The target is a bacterial TrpR-like protein of the YerC/YecD family, or possibly one domain of it, and the binder is a 92-residue minibinder.

Target sequence: MKKPSTKEVDDLYNAILTLNSLDECRRFFRDLLTEYEIKEFVERWKAAQMLADGIPYTQIEAETGLSTRTIARVGRWLKKGKGGYSMMLKRTTK

Starting binder: ETVQEELYEIADEILDYFEENNIDEETLEEIEEIVDEFMELVKSGSLTREAVRDFKRKIMDYAKNNNDLFSKMKAAFRILAELFIELEAEQQ

Computed backbone of the complex, before any changes:
């Protein structure tokens, strides 16, 4: 169980920061991730949006298929994480 | 947010402390199973005082030889105990 270094993680983040279009995102993330991994990211993002709107866990489970534990984790990080979900929600919703 | 949702969140926080402490994957899977069982009891309305006690005993056993982790778990279980009391009161 080897953790990547901060330098290795930041190298990936800097590559992501160069993406300039939806097409580039689709191409890079499809190469990087499996279809299952993309689905998980999509459903976690949807769960974050639903939690921010006050939607109850049972409805989120039904609409996303995520486990209760995964939804609880998204909720915890939305409220007490690094502010990443809150930042992106602010940028993408009106 | 409901008391049930807060119980789910504190249970996930407990799991996250183990993940942060480089616990081997097989042990982490055992802990995940214990947490998932706890969450199912909360979800089904079947959480009893005995189940909370058993959950704490199982988790603390995994944490007992790591002072920092043990301390974090004690704090988390104090919060969990308060939430359980609140859950019981809501069910009256």

The site is mostly helical and rich in basic residues, including target Arg69, Arg73, Arg76 and Lys79, with Tyr57, Glu61 and Thr68 alongside. The binder meets it mainly through helices 1 and 2. All structures are computed, and each change in binding reflects a model's assessment of the predicted interface, not a measurement. Each step mutates the best design so far, called the parent, and is compared with it.

## Step 1: V35I

Binder Val35, in helix 2, only grazes target Arg69. With V35I, predicted binding is essentially unchanged, and the parent stays. Isoleucine also just brushes Arg69, so the extra carbon appears to add little.

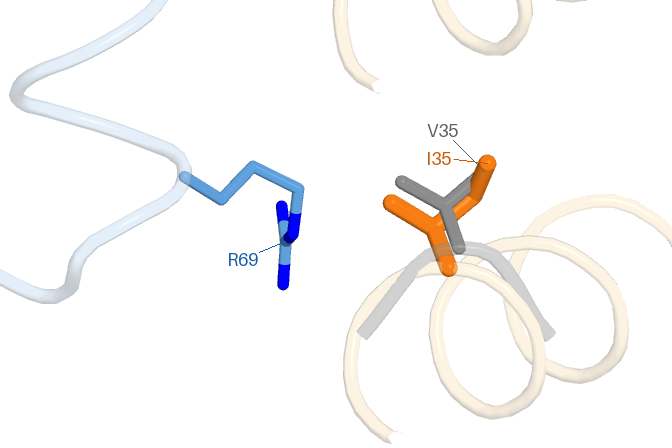
V35I beside target Arg69, with the old side chain in gray, the new one in orange and target residues in blue. Only one of the repeated predictions is pictured each time, with dashes for its possible hydrogen bonds; the text goes by what most predictions agree on, which may be fewer bonds.

## Step 2: D12F

Binder Asp12, in helix 1, packs against target Arg73 and forms salt bridges with Arg73 and Arg76. D12F ranks far worse and is discarded. The model finds no convincing bound arrangement, possibly because the ring is too bulky for this position.

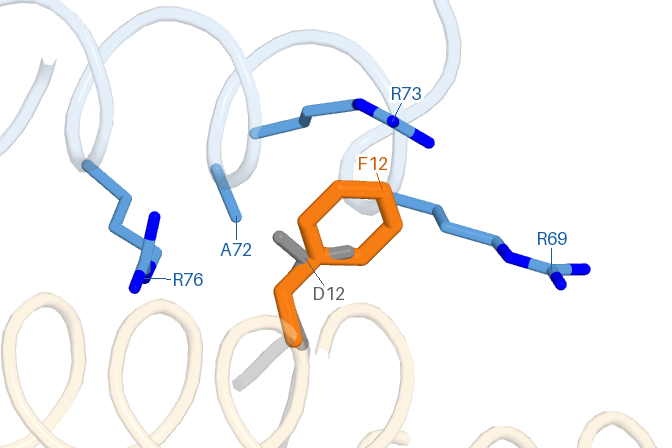
D12F with target Arg69, Ala72, Arg73 and Arg76.

## Step 3: L15W

Leu15 of binder helix 1 rests against target Arg69. L15W underperforms in silico and is dropped. Tryptophan makes only marginal contact with Arg69, and nearby salt bridges rearrange: binder Asp16 replaces Glu19 in pairing with target Arg73, and binder Glu32 pairs with Arg69. The large indole probably fits poorly here.

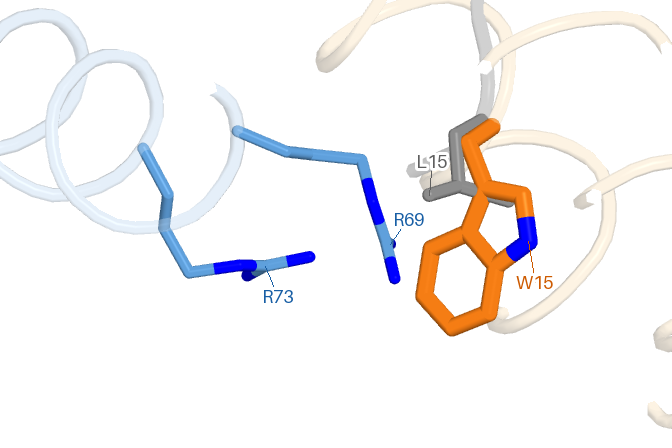
L15W near target Arg69 and Arg73.

## Step 4: D16T

Binder Asp16, in helix 1, lies against target Arg73 and Arg76, forming a salt bridge with the latter. D16T ranks about level with the parent, which is retained. Threonine hydrogen-bonds to both arginines, suggesting that a small polar group can stand in for the charge.

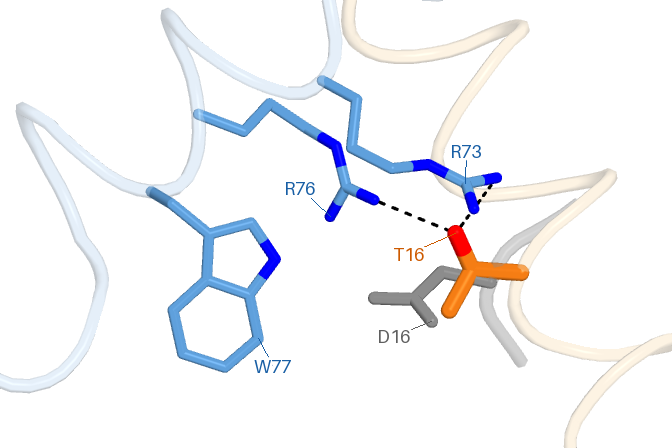
D16T with target Arg73, Arg76 and Trp77.

## Step 5: D12E

This mutation lengthens binder Asp12, the partner of target Arg73 and Arg76, by one methylene. Predicted binding is weaker, so aspartate stays. Glutamate packs against Ala72 and Arg73 but keeps only the Arg73 salt bridge. Binder Asp16 gains polar contacts, while binder Met39 loses its packing with target Thr68. The longer side chain may be hard to accommodate despite its complementary charge.

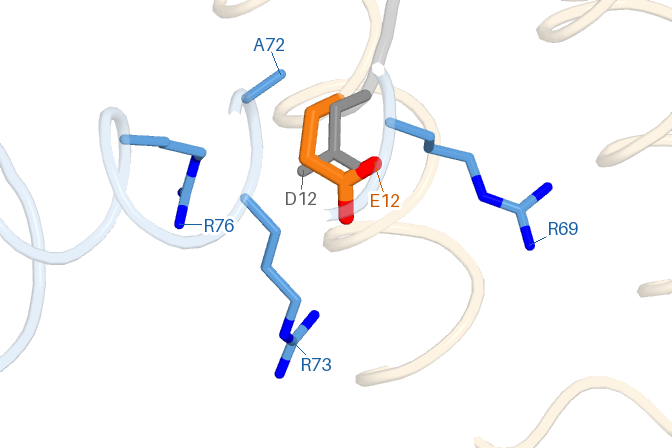
D12E among target Arg69, Ala72, Arg73 and Arg76.

## Step 6: Y8K

Binder Tyr8, in helix 1, packs against target Tyr57 and Thr68. Y8K is expected to hurt binding greatly and is rejected. The variant cannot be placed on the target with confidence. Lysine removes the aromatic surface and brings positive charge to a basic site, and either could be responsible.

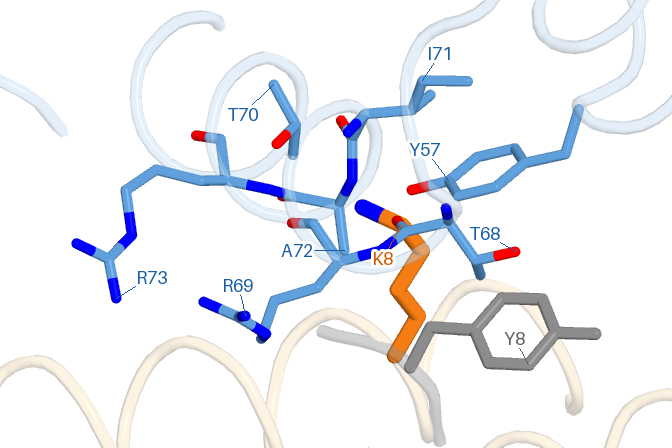
Y8K, overlaid on the parent's pose, near target Tyr57, Thr68, Arg69 and Ala72.

## Step 7: D12V

Here valine replaces binder Asp12 and its salt bridges to target Arg73 and Arg76. D12V outperforms the parent in silico and takes its place. Valine packs against target Ala72 and Arg73, while binder Glu13 and Asp16 gain salt bridges to Arg76 and Arg73, respectively. Binder Leu15 loses its packing with target Arg69, and binder Glu19 its bridge to Arg73. Taken with the phenylalanine and glutamate results, this suggests that the position suits a compact nonpolar group, with neighbors supplying the charge.

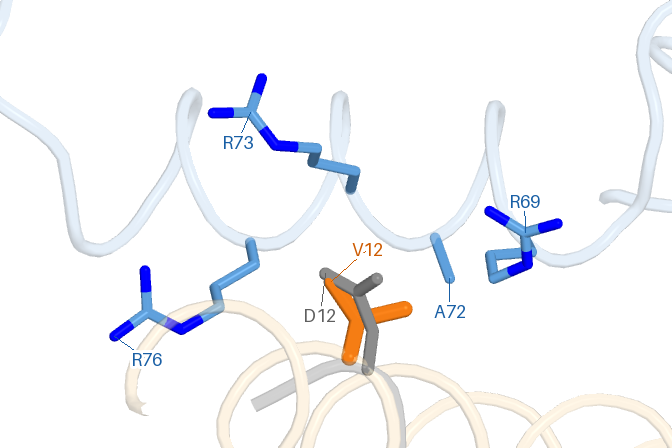
D12V with target Arg69, Ala72, Arg73 and Arg76.

## Step 8: E13Y

Binder Glu13, in helix 1, now both packs and forms a salt bridge with target Arg76. E13Y ranks worse and is not kept. Tyrosine preserves the packing without the ion pair, and binder Asp16 loses its links to target Arg76 and Trp77. A thinner polar network is the likely cost.

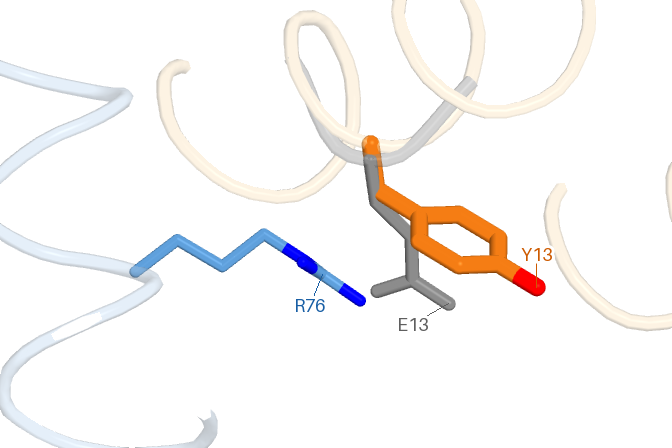
E13Y beside target Arg76.

## Step 9: N22Q

Asn22, in a binder loop, makes glancing contact with target Lys3. N22Q has no clear effect on predicted binding, leaving the parent in place. Glutamine's contact is equally faint, consistent with a peripheral position.

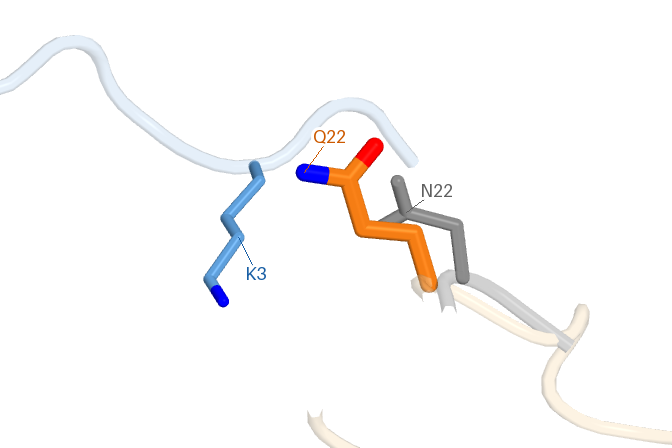
N22Q near target Lys3.

## Step 10: M39I

Met39 of binder helix 2 packs against target Thr68 and Arg69. With M39I, predicted binding is stronger, and the mutation is carried forward. Isoleucine keeps both contacts, and binder Lys43 gains packing with Thr68. The shorter, less flexible side chain may let this helix sit more snugly.

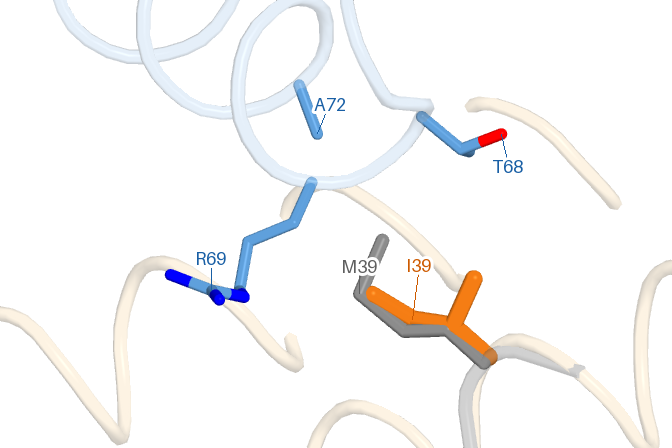
M39I with target Thr68, Arg69 and Ala72.

## Step 11: E1D

Glu1, at the binder's N-terminus, forms a salt bridge with target Lys79. E1D performs much like the parent in silico and is not adopted. Aspartate makes the same bridge, so the acid's length seems unimportant.

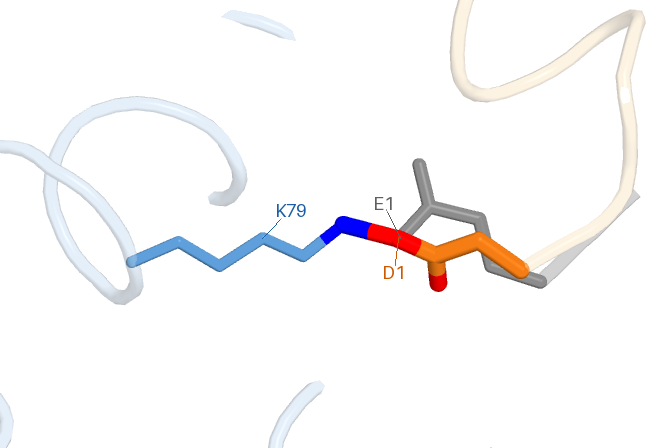
E1D beside target Lys79.

## Step 12: E19V

Binder Glu19, in helix 1, now only skims target Arg73. E19V is expected to hurt binding and is set aside. Valine has no persistent target contact, and both the salt bridge from binder Glu13 to target Arg76 and the packing of binder Lys43 with target Thr68 disappear. Glutamate may contribute through longer-range attraction to the basic surface.

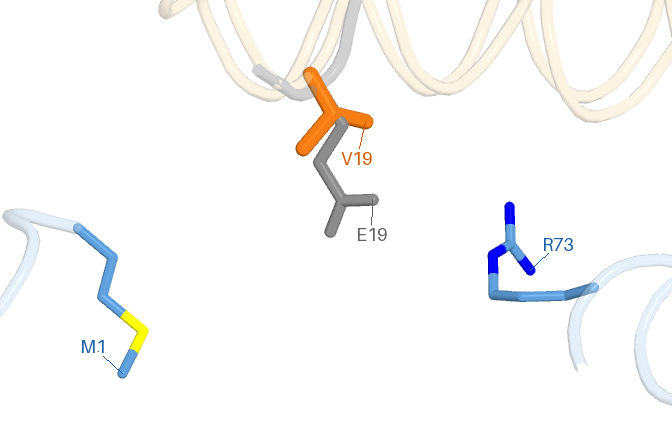
E19V with target Met1 and Arg73.

## Step 13: E19L

Leucine is next to replace binder Glu19, at the fringe of target Arg73. The variant ranks worse, so glutamate remains. Leucine brushes Arg73 much as glutamate does, and the contacts do not explain the decline. Leucine favors helices more than valine, which makes the lost charge a plausible shared cause.

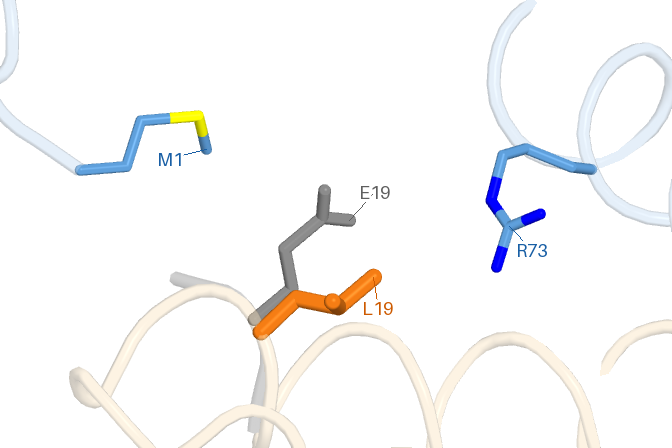
E19L with target Met1 and Arg73.

## Step 14: E1Q

This mutation turns binder Glu1, which pairs with target Lys79, into its neutral amide. E1Q is expected to help binding and joins the parent. A hydrogen bond to Lys79 replaces the salt bridge. Charge therefore seems dispensable here, although the contacts do not reveal why the amide is favored over either acid.

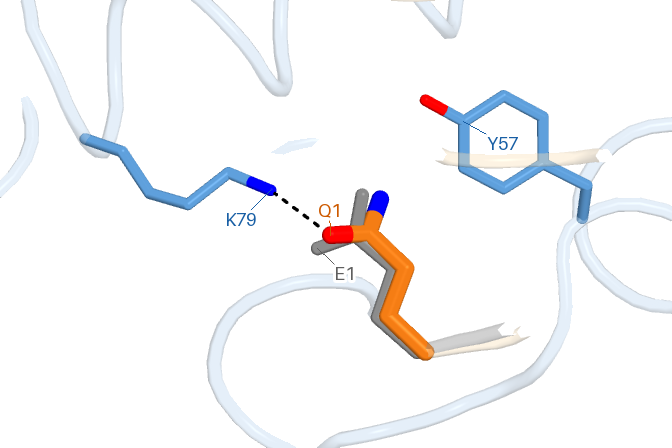
E1Q with target Tyr57 and Lys79.

## Step 15: R78A

Binder Arg78, in helix 4, has no lasting contact with the target. Predicted binding is about the same with R78A, and the parent stands. Alanine likewise stays clear of the interface.

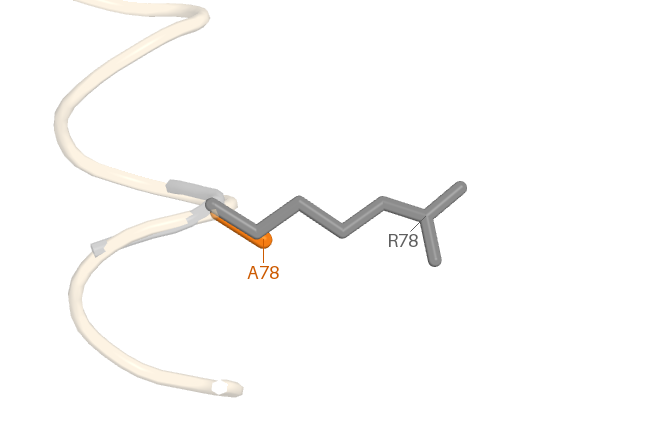
R78A, with no target residue close enough to draw.

## Step 16: D16Y

In the current parent, binder Asp16 forms salt bridges with target Arg73 and Arg76 and a hydrogen bond with Trp77. D16Y underperforms in silico and is discarded. Tyrosine trades these links for packing against Arg76 and Trp77. Since threonine is tolerated in an earlier parent, the problem is probably bulk or lost polar bonding more than lost charge alone.

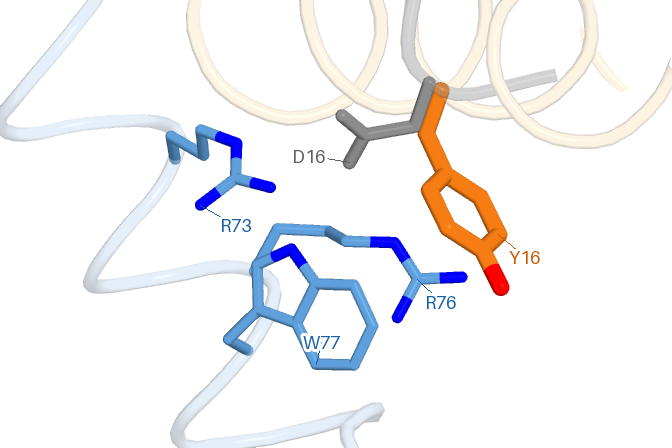
D16Y with target Arg73, Arg76 and Trp77.

## Step 17: E9Y

Binder Glu9, in helix 1, packs against target Tyr57, Ala72 and Gly75, hydrogen-bonds to Tyr57 and pairs with Lys79. Predicted binding is far weaker with E9Y, which is rejected. Tyrosine packs against Ala72, Gly75 and Arg76 but makes neither polar link. Binder Glu5 also loses its hydrogen bond to the Tyr57 backbone, and binder Val12 its packing with target Arg69, suggesting that the ring disturbs how helix 1 sits.

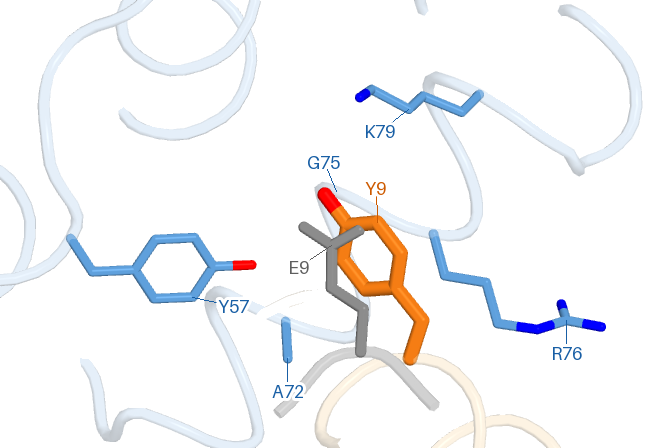
E9Y among target Tyr57, Ala72, Gly75, Arg76 and Lys79.

## Step 18: E40A

Binder Glu40, in helix 2, does not consistently touch the target. E40A ranks about the same as the parent and is not retained. Alanine makes no stable contact either, which likely explains the indifference.

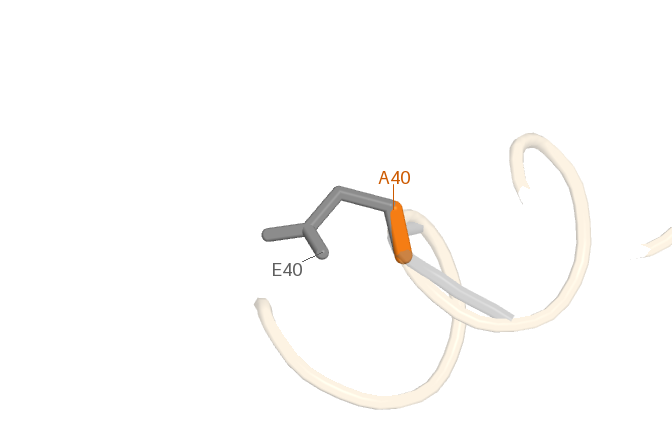
E40A, with no target residue within drawing range.

## The resulting design and its interface

The best design overall carries E1Q/D12V/M39I. It ranks far better than the starting binder, and its interface is predicted with confidence.

Final binder: QTVQEELYEIAVEILDYFEENNIDEETLEEIEEIVDEFIELVKSGSLTREAVRDFKRKIMDYAKNNNDLFSKMKAAFRILAELFIELEAEQQ

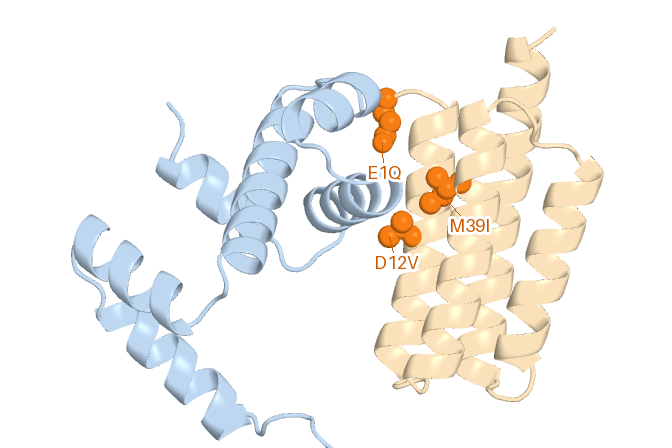
The whole final complex, with the target in pale blue, the binder in pale orange and side chains that differ from the start as orange spheres.

The predictions favor a binder with close nonpolar packing flanked by acidic and polar groups. The packing comes from aromatic Tyr8 against target Tyr57 and Thr68, compact Val12 against target Arg69, Ala72 and Arg73, and branched Ile39 against target Thr68 and Arg69.

Around these, the model prefers binder Glu9 for target Tyr57 and Lys79, binder Glu13 for target Arg76, and a small polar residue at position 16 for target Arg73 and Arg76. It also favors glutamine at position 1 and glutamate over a nonpolar residue at position 19. Binder Glu5, Asp36 and Lys43 engage target Tyr57, Arg69 and Glu61/Thr68, respectively, but their importance is untested.

The substitutions expected to hurt are aromatic rings at binder positions 9, 12, 13, 15 and 16, lysine at 8, glutamate at 12, and valine or leucine at 19. Although the site is basic, the predictions do not reward an acid at every position that faces it.